Interviewer: The target is CowN, a nitrogen-fixation sustaining protein from Campylobacterales, or possibly one domain of it: MSSIFINKGVEMMESEKSGGMDRYVTFERIDCFKNAHEVVSNALRVLEANPEMKNPFWEKFCSKIPDSFYSYTPQEDLLYLVCANVFYLEELFDEAEDEEGQAIMSRCEFECC

The starting binder is a nanobody: QVQLQESGGGLVQPGGSLRLSCAASGLISSRNLMSWYRQAPGKERELVATTNSSGSRTQYADSVKGRFTISRDNAKNTVSLQMNSLKPEDTAVYYCNLEDLLSPSFDSYWGQGTQVTVSS

Structure prediction before any mutation:
């Protein structure tokens, strides 16, 4: 299995140069477990709604969903699963034309992968 | 059904550059992933870089970020890996991979590999 490097949440805007954004400079923490959880929740919703899209890849993916997802106990293993599968998750949401999943996947990738 | 041929490997000094190329031929689906993997002696094959069909998304192993760039030219059905600031640790056989995302099992195809050796 190839190594996928996971970036922890990064405080945005160490640079406080822009005037408009400065009014919103609270260093809001990026919650990468929450982001990953939303991605997986939406993937499961898409697969449930579209059983014809389920294949051996998605069966294996689902078998790898860690206990941290089901218990909502933050650990990095859920994010690792998501970031290792960005391209497949993107394709799933694109094929289902699921705009919510597309947006959540893009946000998780940008902020946390 | 899909054939992949790598080229561009060779011997280079530390700090040097190489550009690998992979030509894909056959029935290439419109939704695919193309990747570079590498395998050093005594180690498992590892993912180096991936790009989607349009080239709009890329991912890299942390060990190569900022030094390697994956790109593709869909008119020529090629994917390239520009490797800069090469280190002895980059010494490996580099393999091209294509994954067909329209196939039922995401069929995977591999090239035979091209050797990259970084040594003074």
């Amino acid at each position: 299995m190839s190594s996928i490097f996971i970036n922890k949440g990064v405080e945005m805007m160490e640079s406080e140069k822009s005037g408009g954004m400065d009014r919103y400079v609270t260093f809001e923490r990026i919650d990468c477990f929450k982001n990953a959880h939303e991605v997986v929740s939406n993937a499961l919703r898409v697969l449930e709604a579209n059983p014809e899209m389920k294949n051996p890849f998605w069966e294996k993916f689902c078998s790898k969903i860690p206990d941290s997802f089901y218990s909502y106990t933050p650990q990095e293993d859920l994010l690792y699963l998501v970031c290792a599968n960005v391209f497949y998750l993107e394709e799933l949401f694109d094929e289902a034309e699921d705009e919510e999943g597309q947006a959540i996947m893009s946000r998780c990738e940008f902020e946390c992968c | 059904q899909v054939q992949l041929q790598e080229s561009g490997g060779g011997l280079v000094q530390p700090g040097g550059s190489l550009r690998l190329s992979c030509a894909a031929s056959g029935l290439i689906s419109s939704r695919n992933l193309m990747s570079w993997y590498r395998q050093a002696p005594g180690k498992e094959r590892e993912l180096v870089a991936t790009t989607n069909s349009s080239g709009s998304r890329t991912q890299y192993a942390d060990s190569v970020k900022g030094r390697f760039t994956i790109s593709r030219d869909n008119a020529k059905n090629t994917v390239s890996l520009q490797m800069n600031s090469l280190k002895p640790e980059d010494t490996a056989v580099y393999y091209c991979n294509l994954e067909d995302l329209l196939s039922p099992s995401f069929d995977s195809y591999w090239g035979q590999g091209t050797q990259v050796t970084v040594s003074s």

How does it sit?

Designer: All three CDR loops meet a largely helical patch. Numbering each chain sequentially, the binder's Leu33, Thr50, Asn52, Arg57 and Gln59 gather around target Phe87, while its Leu33, Glu99, Leu101 and Phe106 lie against target Tyr88. Binder Arg31 and Arg57 pair with nearby glutamates. Every structure and binding verdict here comes from computation, not experiment.

Interviewer: The best design so far serves as the template. What happens with Arg31 to Lys and Leu101 to Ile?

Designer: The variant ranks far lower in silico. Arg31 in CDR1 had a salt bridge to target Glu91, and Leu101 in CDR3 rested on target Tyr88 and Glu91. Both mutations are conservative, yet the model cannot place the binder reliably, and either could be responsible.

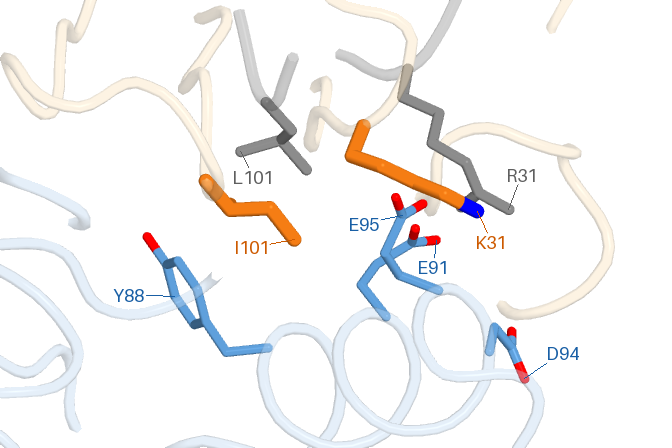
Leu101 to Ile and Arg31 to Lys near target Tyr88 and Glu91, with old side chains gray, new ones orange and target residues blue. Only one of the repeated predictions is pictured each time, with dashes for its possible hydrogen bonds; the text counts only contacts that most of the models share.

Interviewer: And Thr50 to Glu, Leu101 to Ile and Ser108 to Asn?

Designer: That is much less likely to bind, by the model. Thr50 in CDR2 lay against target Phe87, while Ser108 in CDR3 had no stable contact. A charge beside that ring, or the branching at 101, might be costly, but no dependable pose emerges to tell us.

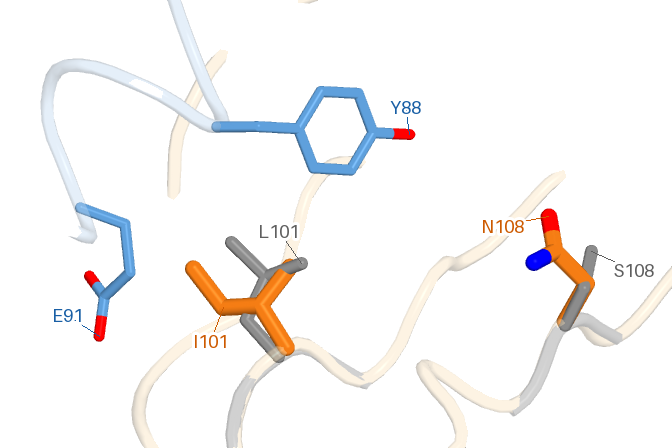
Leu101 to Ile and Ser108 to Asn, overlaid on the template pose, with target Tyr88 and Glu91.

Interviewer: What about Leu33 to Arg, Asn52 to Pro and Leu101 to Val?

Designer: It underperforms in silico, with an uncertain placement. All three original residues touched target Phe87 or Tyr88. Arginine brings charge to that aromatic patch, proline constrains CDR2 and valine shortens the reach of CDR3, so each is a plausible cause.

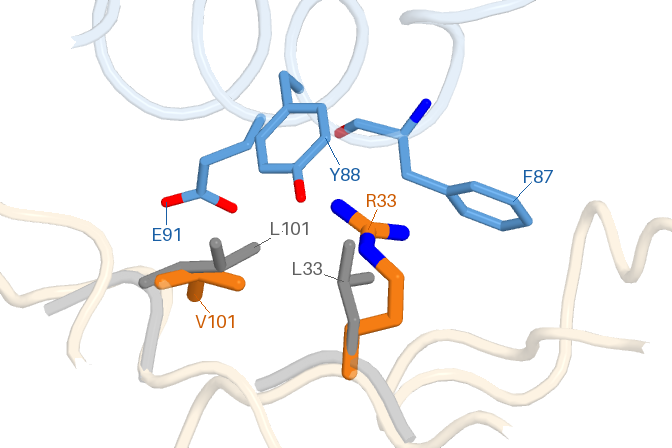
Leu33 to Arg and Leu101 to Val, overlaid on the template pose, with target Phe87, Tyr88 and Glu91.

Interviewer: Suppose CDR2 takes Asn52 to His and Gln59 to Thr.

Designer: The computed ranking falls sharply, and the pose becomes unreliable. Both residues leaned on target Phe87. A bulkier histidine and a shorter threonine may fit around that ring poorly.

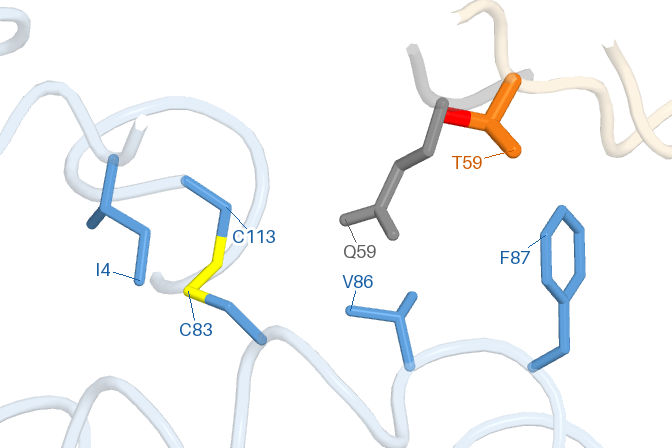
Gln59 to Thr near target Val86 and Phe87.

Interviewer: How do Leu101 to Ile and Leu102 to Phe fare?

Designer: They outperform the template by a wide margin in silico. Leu102 had no lasting contact, whereas Phe102 nestles against target Met53, Trp58, Glu91, Leu92 and Glu95. Ile101 keeps its predecessor's packing and adds a backbone hydrogen bond to target Asn55. The binder shifts, bringing its Arg31 into a salt bridge with target Asp94 and its Ser53 into a hydrogen bond with target Glu91.

An aromatic ring filling a partly hydrophobic pocket is the likely explanation, though the mutations arrive together. Both carry forward into the new template.

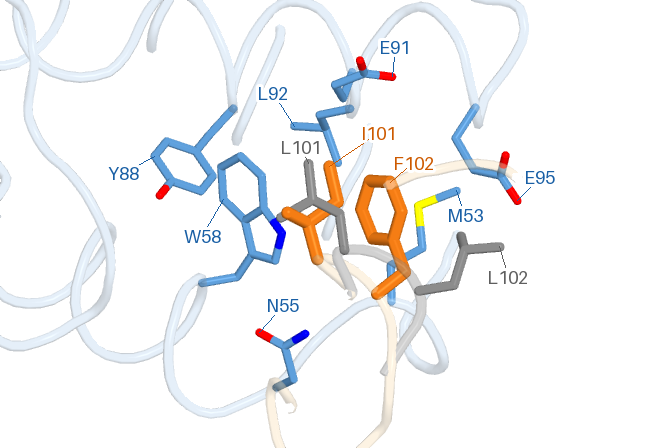
Leu101 to Ile and Leu102 to Phe, with the old binder overlaid on the new pose, near target Met53, Asn55, Trp58 and Leu92.

Interviewer: From there, what do Glu99 to Arg and Ser105 to Thr do in CDR3?

Designer: The model ranks them lower. Glu99 had a salt bridge to target Lys8, and both packed against and hydrogen-bonded to target Tyr88. Arg99 only grazes the tyrosine and puts a positive charge near the lysine, which probably explains the drop. Position 105 brushes target Pro56 either way.

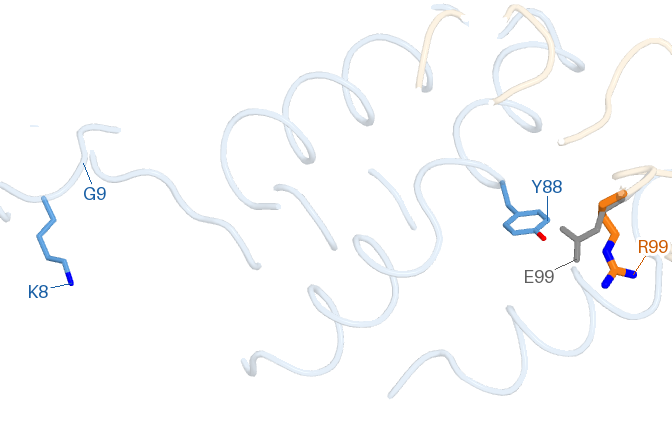
Glu99 to Arg near target Lys8 and Tyr88.

Interviewer: And Ser35 to Thr with Phe102 to Tyr?

Designer: Binding becomes far less likely, by the model, and no clear pose remains. Ser35 in CDR1 hydrogen-bonded to target Lys8, which an added methyl could disturb. Tyrosine, meanwhile, may push a polar hydroxyl into the pocket that held Phe102.

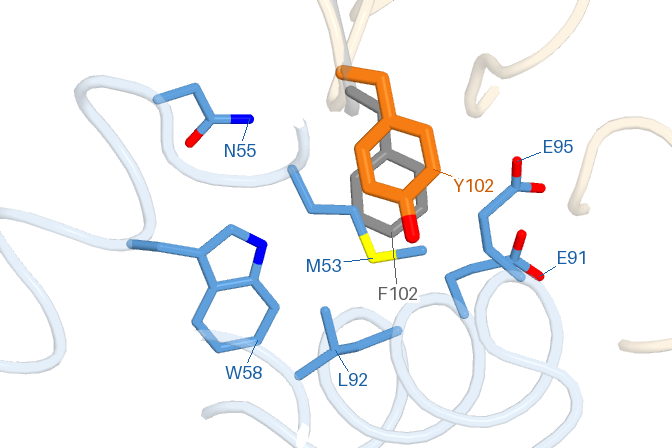
Phe102 to Tyr among target Met53, Trp58 and Leu92.

Interviewer: What of Arg31 to Lys with Thr50 to Glu?

Designer: That pair underperforms badly in silico, without a trustworthy placement. In this template Arg31 bridges target Glu91, Asp94 and Glu95, and lysine's single amine may span them less well than arginine's broad guanidinium group. The contact of Thr50 with target Phe87 is altered too, so the cause is unresolved.

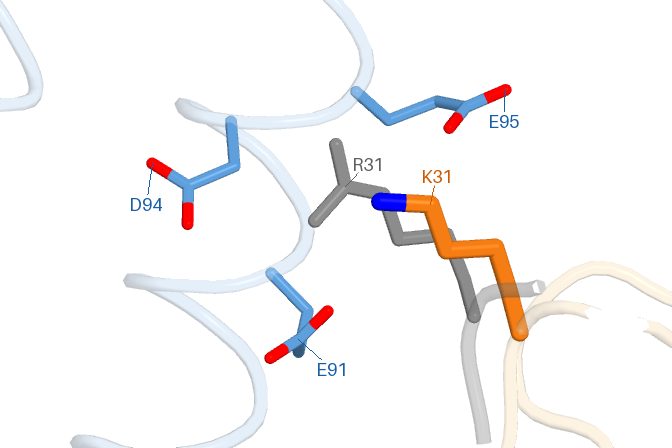
Arg31 to Lys near target Glu91, Asp94 and Glu95.

Interviewer: How about Ile101 to Asn and Phe102 to Leu?

Designer: It lands far below the template in the predicted ranking. Asparagine puts a polar group where Ile101 met target Tyr88, and leucine removes the ring beside target Trp58. The model no longer settles on a pose, perhaps because so much hydrophobic contact is gone.

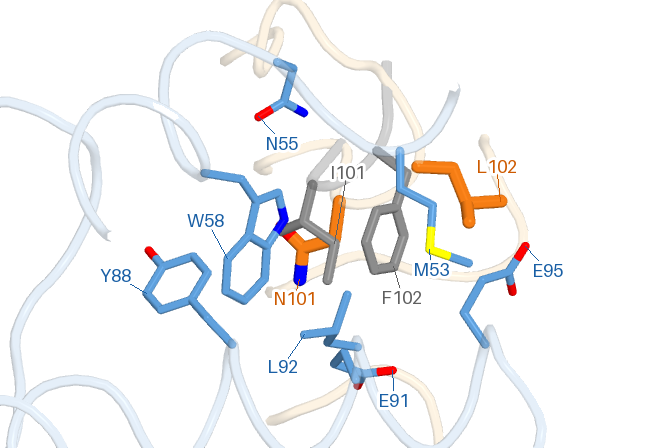
Phe102 to Leu and Ile101 to Asn, overlaid on the template pose, near target Trp58, Tyr88 and Leu92.

Interviewer: Take Arg31 to Lys and Thr50 to Glu again, now with Thr58 to Ser.

Designer: This ranks lower than the template in silico. Lys31 keeps only the salt bridge to target Glu91. Glu50 still lies on target Phe87, which binder position 58 skims as before. The pose shifts, so binder Phe102 loses target Met53 and Trp58, and binder Arg57 stops packing on target Glu90. The contacts don't explain why adding the serine softens the drop.

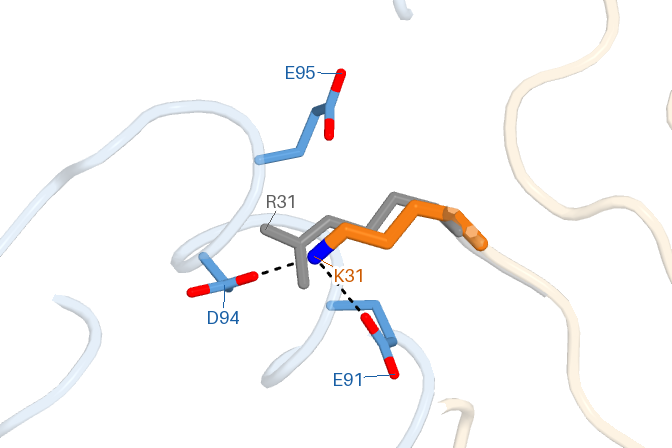
Arg31 to Lys with target Glu91, Asp94 and Glu95.

Interviewer: What follows from Arg57 to Ile and Pro104 to Tyr?

Designer: A variant much less likely to bind, by the model, with no convincing pose. Arg57 in CDR2 lay along target Phe87 and formed salt bridges with target Glu90 and Glu109, which isoleucine cannot do. Pro104 hardly met the target, but may have held CDR3 in shape.

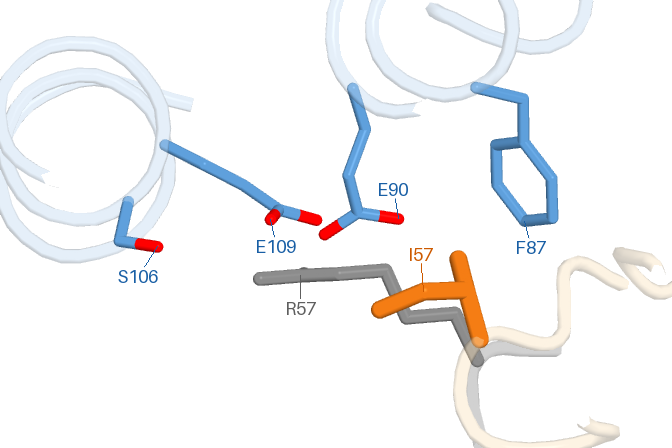
Arg57 to Ile, overlaid on the template pose, near target Phe87, Glu90 and Glu109.

Interviewer: And Thr50 to Glu, Glu99 to Met and Ser108 to Asn?

Designer: Together they rank far higher in silico. Glu50 keeps the contact with target Phe87 and now packs against and hydrogen-bonds to target Tyr88. Met99 also rests on Tyr88, giving up glutamate's hydrogen bond and its salt bridge to target Lys8. Asn108 stays out of steady contact. As the pose shifts, binder Asn52 trades target Phe87 for a hydrogen bond to target Glu91, binder Arg57 gains a salt bridge to Glu91, and binder Arg31 leaves target Asp94.

Earlier Glu50 variants all retained Glu99, so perhaps two acids near Tyr88 conflict, and methionine lets Glu50 take over the hydrogen bond. That is only an inference. All three mutations enter the template.

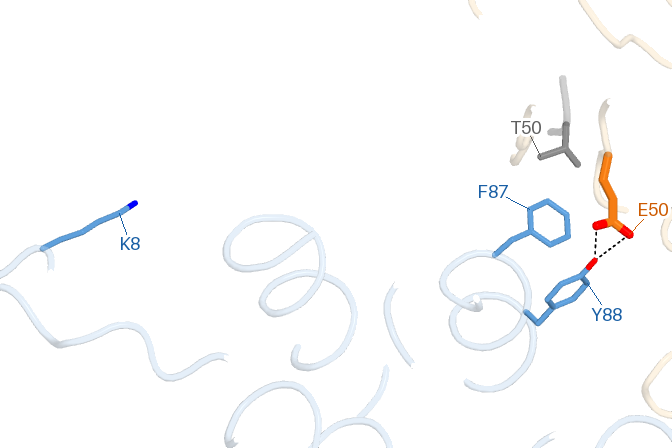
Thr50 to Glu near target Lys8, Phe87 and Tyr88.

Interviewer: On that template, how do Thr51 to Val and Ile101 to Thr do?

Designer: They underperform heavily in silico, and the placement is uncertain. Thr51 in CDR2 only skimmed target Phe87. Ile101 now sits against target Phe57 and Trp58, with backbone hydrogen bonds to target Asn55 and Trp58. The smaller, more polar threonine probably suits those rings less well.

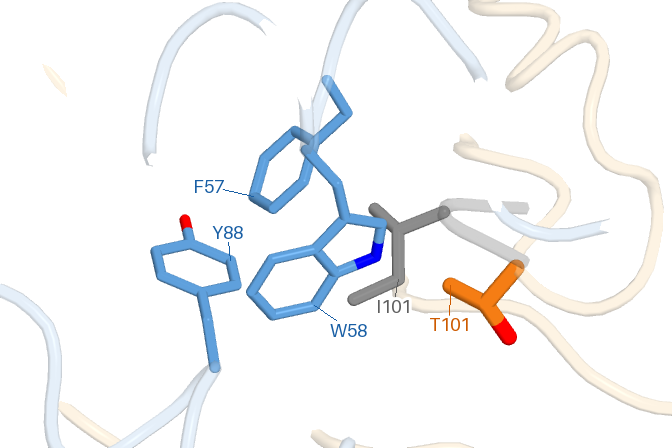
Ile101 to Thr, overlaid on the template pose, near target Phe57 and Trp58.

Interviewer: What about Arg31 to Gln, Ile101 to Glu and Ser103 to Tyr?

Designer: The model puts it far lower and finds no reliable pose. Glutamine cannot keep Arg31's salt bridge to target Glu95, and Glu101 would bring charge against aromatic rings. Tyrosine adds bulk where the backbone of Ser103 bonded to target Asn55. Any of these could matter.

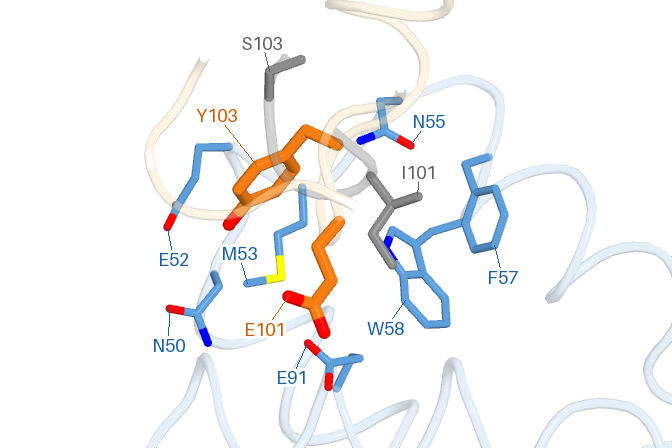
Ser103 to Tyr and Ile101 to Glu, overlaid on the template pose, near target Asn55, Phe57 and Trp58.

Interviewer: Suppose two positions revert, Glu50 to Thr and Ile101 to Leu.

Designer: The result is far less likely to bind, by the model. Thr50 touches target Phe87 but loses Tyr88, and binder Gln59 loses its hydrogen bond to that tyrosine too. Leu101 still packs on target Phe57 and Trp58 and bonds to target Asn55, but its backbone bond to Trp58 goes, as does binder Phe102's contact there. Both areas seem to loosen.

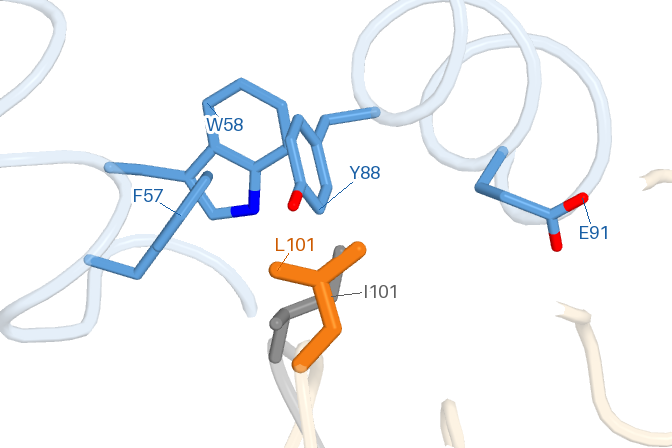
Ile101 to Leu near target Phe57, Trp58 and Tyr88.

Interviewer: And Asn52 to Ile, Ile101 to Thr and Pro104 to Ile?

Designer: Its predicted rank drops steeply, with no firm placement. Isoleucine cannot supply the side-chain hydrogen bond that asparagine can offer target Glu91. Thr101 again offers the target's rings less hydrophobic surface, and replacing the lightly touching Pro104 may relax the loop.

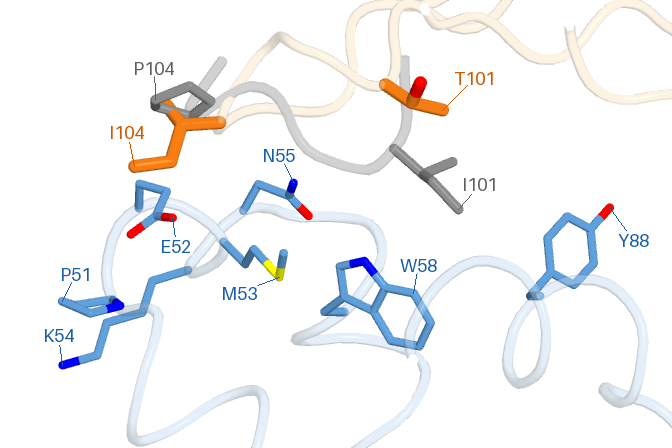
Ile101 to Thr and Pro104 to Ile, overlaid on the template pose, near target Asn55 and Trp58.

Interviewer: How does the model treat Leu33 to Phe, Ile101 to Leu and Phe102 to Leu?

Designer: As much less likely to bind, with the pose in doubt. Leu33 fitted against target Phe87, Tyr88 and Glu91, where a ring might be too large. The two leucines also reshape the CDR3 contacts around target Trp58.

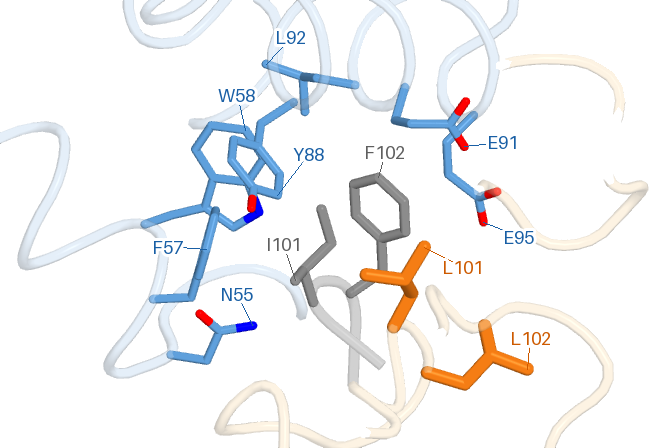
Phe102 to Leu and Ile101 to Leu, overlaid on the template pose, near target Phe57, Trp58 and Leu92.

Interviewer: What about just Ile101 to Leu and Phe102 to Leu?

Designer: That also underperforms greatly in silico and lacks a dependable pose, so the drop does not require Phe33. The variant with Thr50, Leu101 and Phe102 kept a defined pose, which hints that the ring at 102 helps anchor the loop.

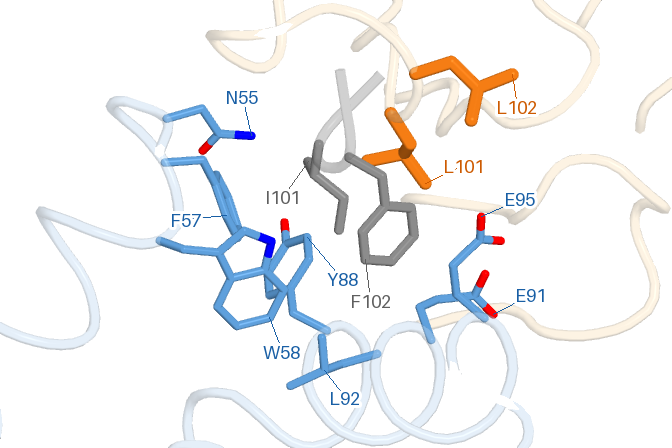
Phe102 to Leu and Ile101 to Leu, overlaid on the template pose, with target Trp58, Glu91 and Leu92.

Interviewer: And Arg57 to Lys, Phe102 to Asp and Pro104 to Ile?

Designer: It ranks far lower by computation, and its placement is unresolved. Arg57 bridged target Glu90, Glu91 and Asp94, a spread lysine may not cover. Asp102 would replace a hydrophobic ring with a negative charge beside target Glu91 and Glu95, a probable repulsion. Losing the proline could contribute too.

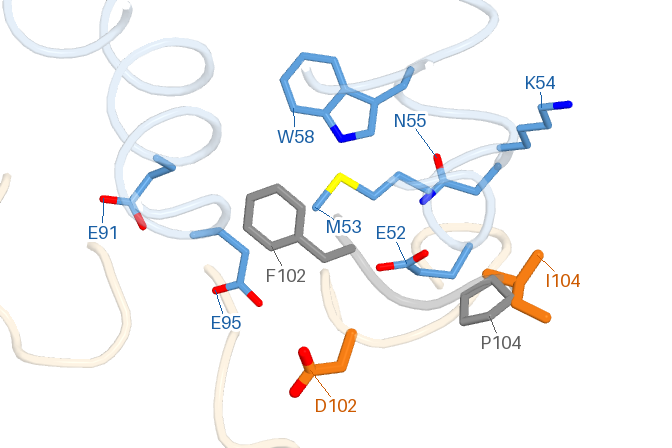
Phe102 to Asp and Pro104 to Ile, overlaid on the template pose, near target Met53, Trp58, Glu91 and Glu95.

Interviewer: Which design comes out best overall?

Designer: The one carrying Thr50 to Glu, Glu99 to Met, Leu101 to Ile, Leu102 to Phe and Ser108 to Asn. It far outperforms the start in silico, with a confidently predicted interface: QVQLQESGGGLVQPGGSLRLSCAASGLISSRNLMSWYRQAPGKERELVAETNSSGSRTQYADSVKGRFTISRDNAKNTVSLQMNSLKPEDTAVYYCNLMDIFSPSFDNYWGQGTQVTVSS

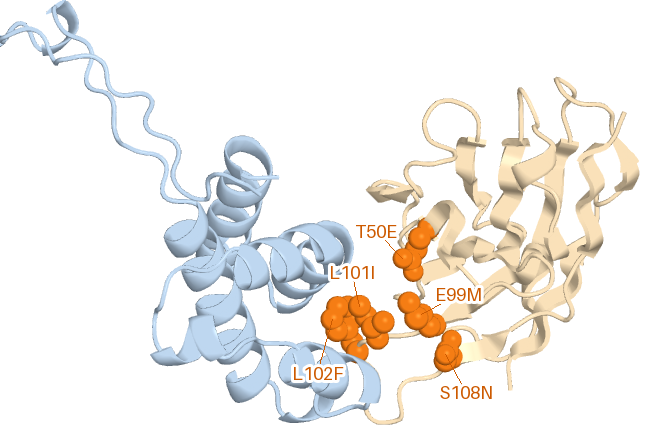
The final complex, with the target pale blue, the binder pale orange and side chains that differ from the start as orange spheres.

Interviewer: So what does this target want from a binder?

Designer: The predictions favor hydrophobic CDR3 side chains: Phe102 in the pocket of target Met53, Trp58 and Leu92, with Ile101 and Phe106 against target Phe57. The backbone at binder positions 101 and 103 bonds to target Asn55.

Around target Phe87 and Tyr88, they favor Leu33 and Met99 for packing, with Glu50 and Gln59 hydrogen-bonding to the tyrosine. The target's acidic stretch from Glu90 to Glu95 suits arginines at binder positions 31 and 57, plus a hydrogen bond from Asn52.

They disfavor variants with polar or charged residues at 101 or 102, leucine at 102, arginine at 99, or either interface arginine replaced. Glu50 is favored only in the company of Met99 and Asn108. Since the mutations always come in groups, these preferences are best read as combinations.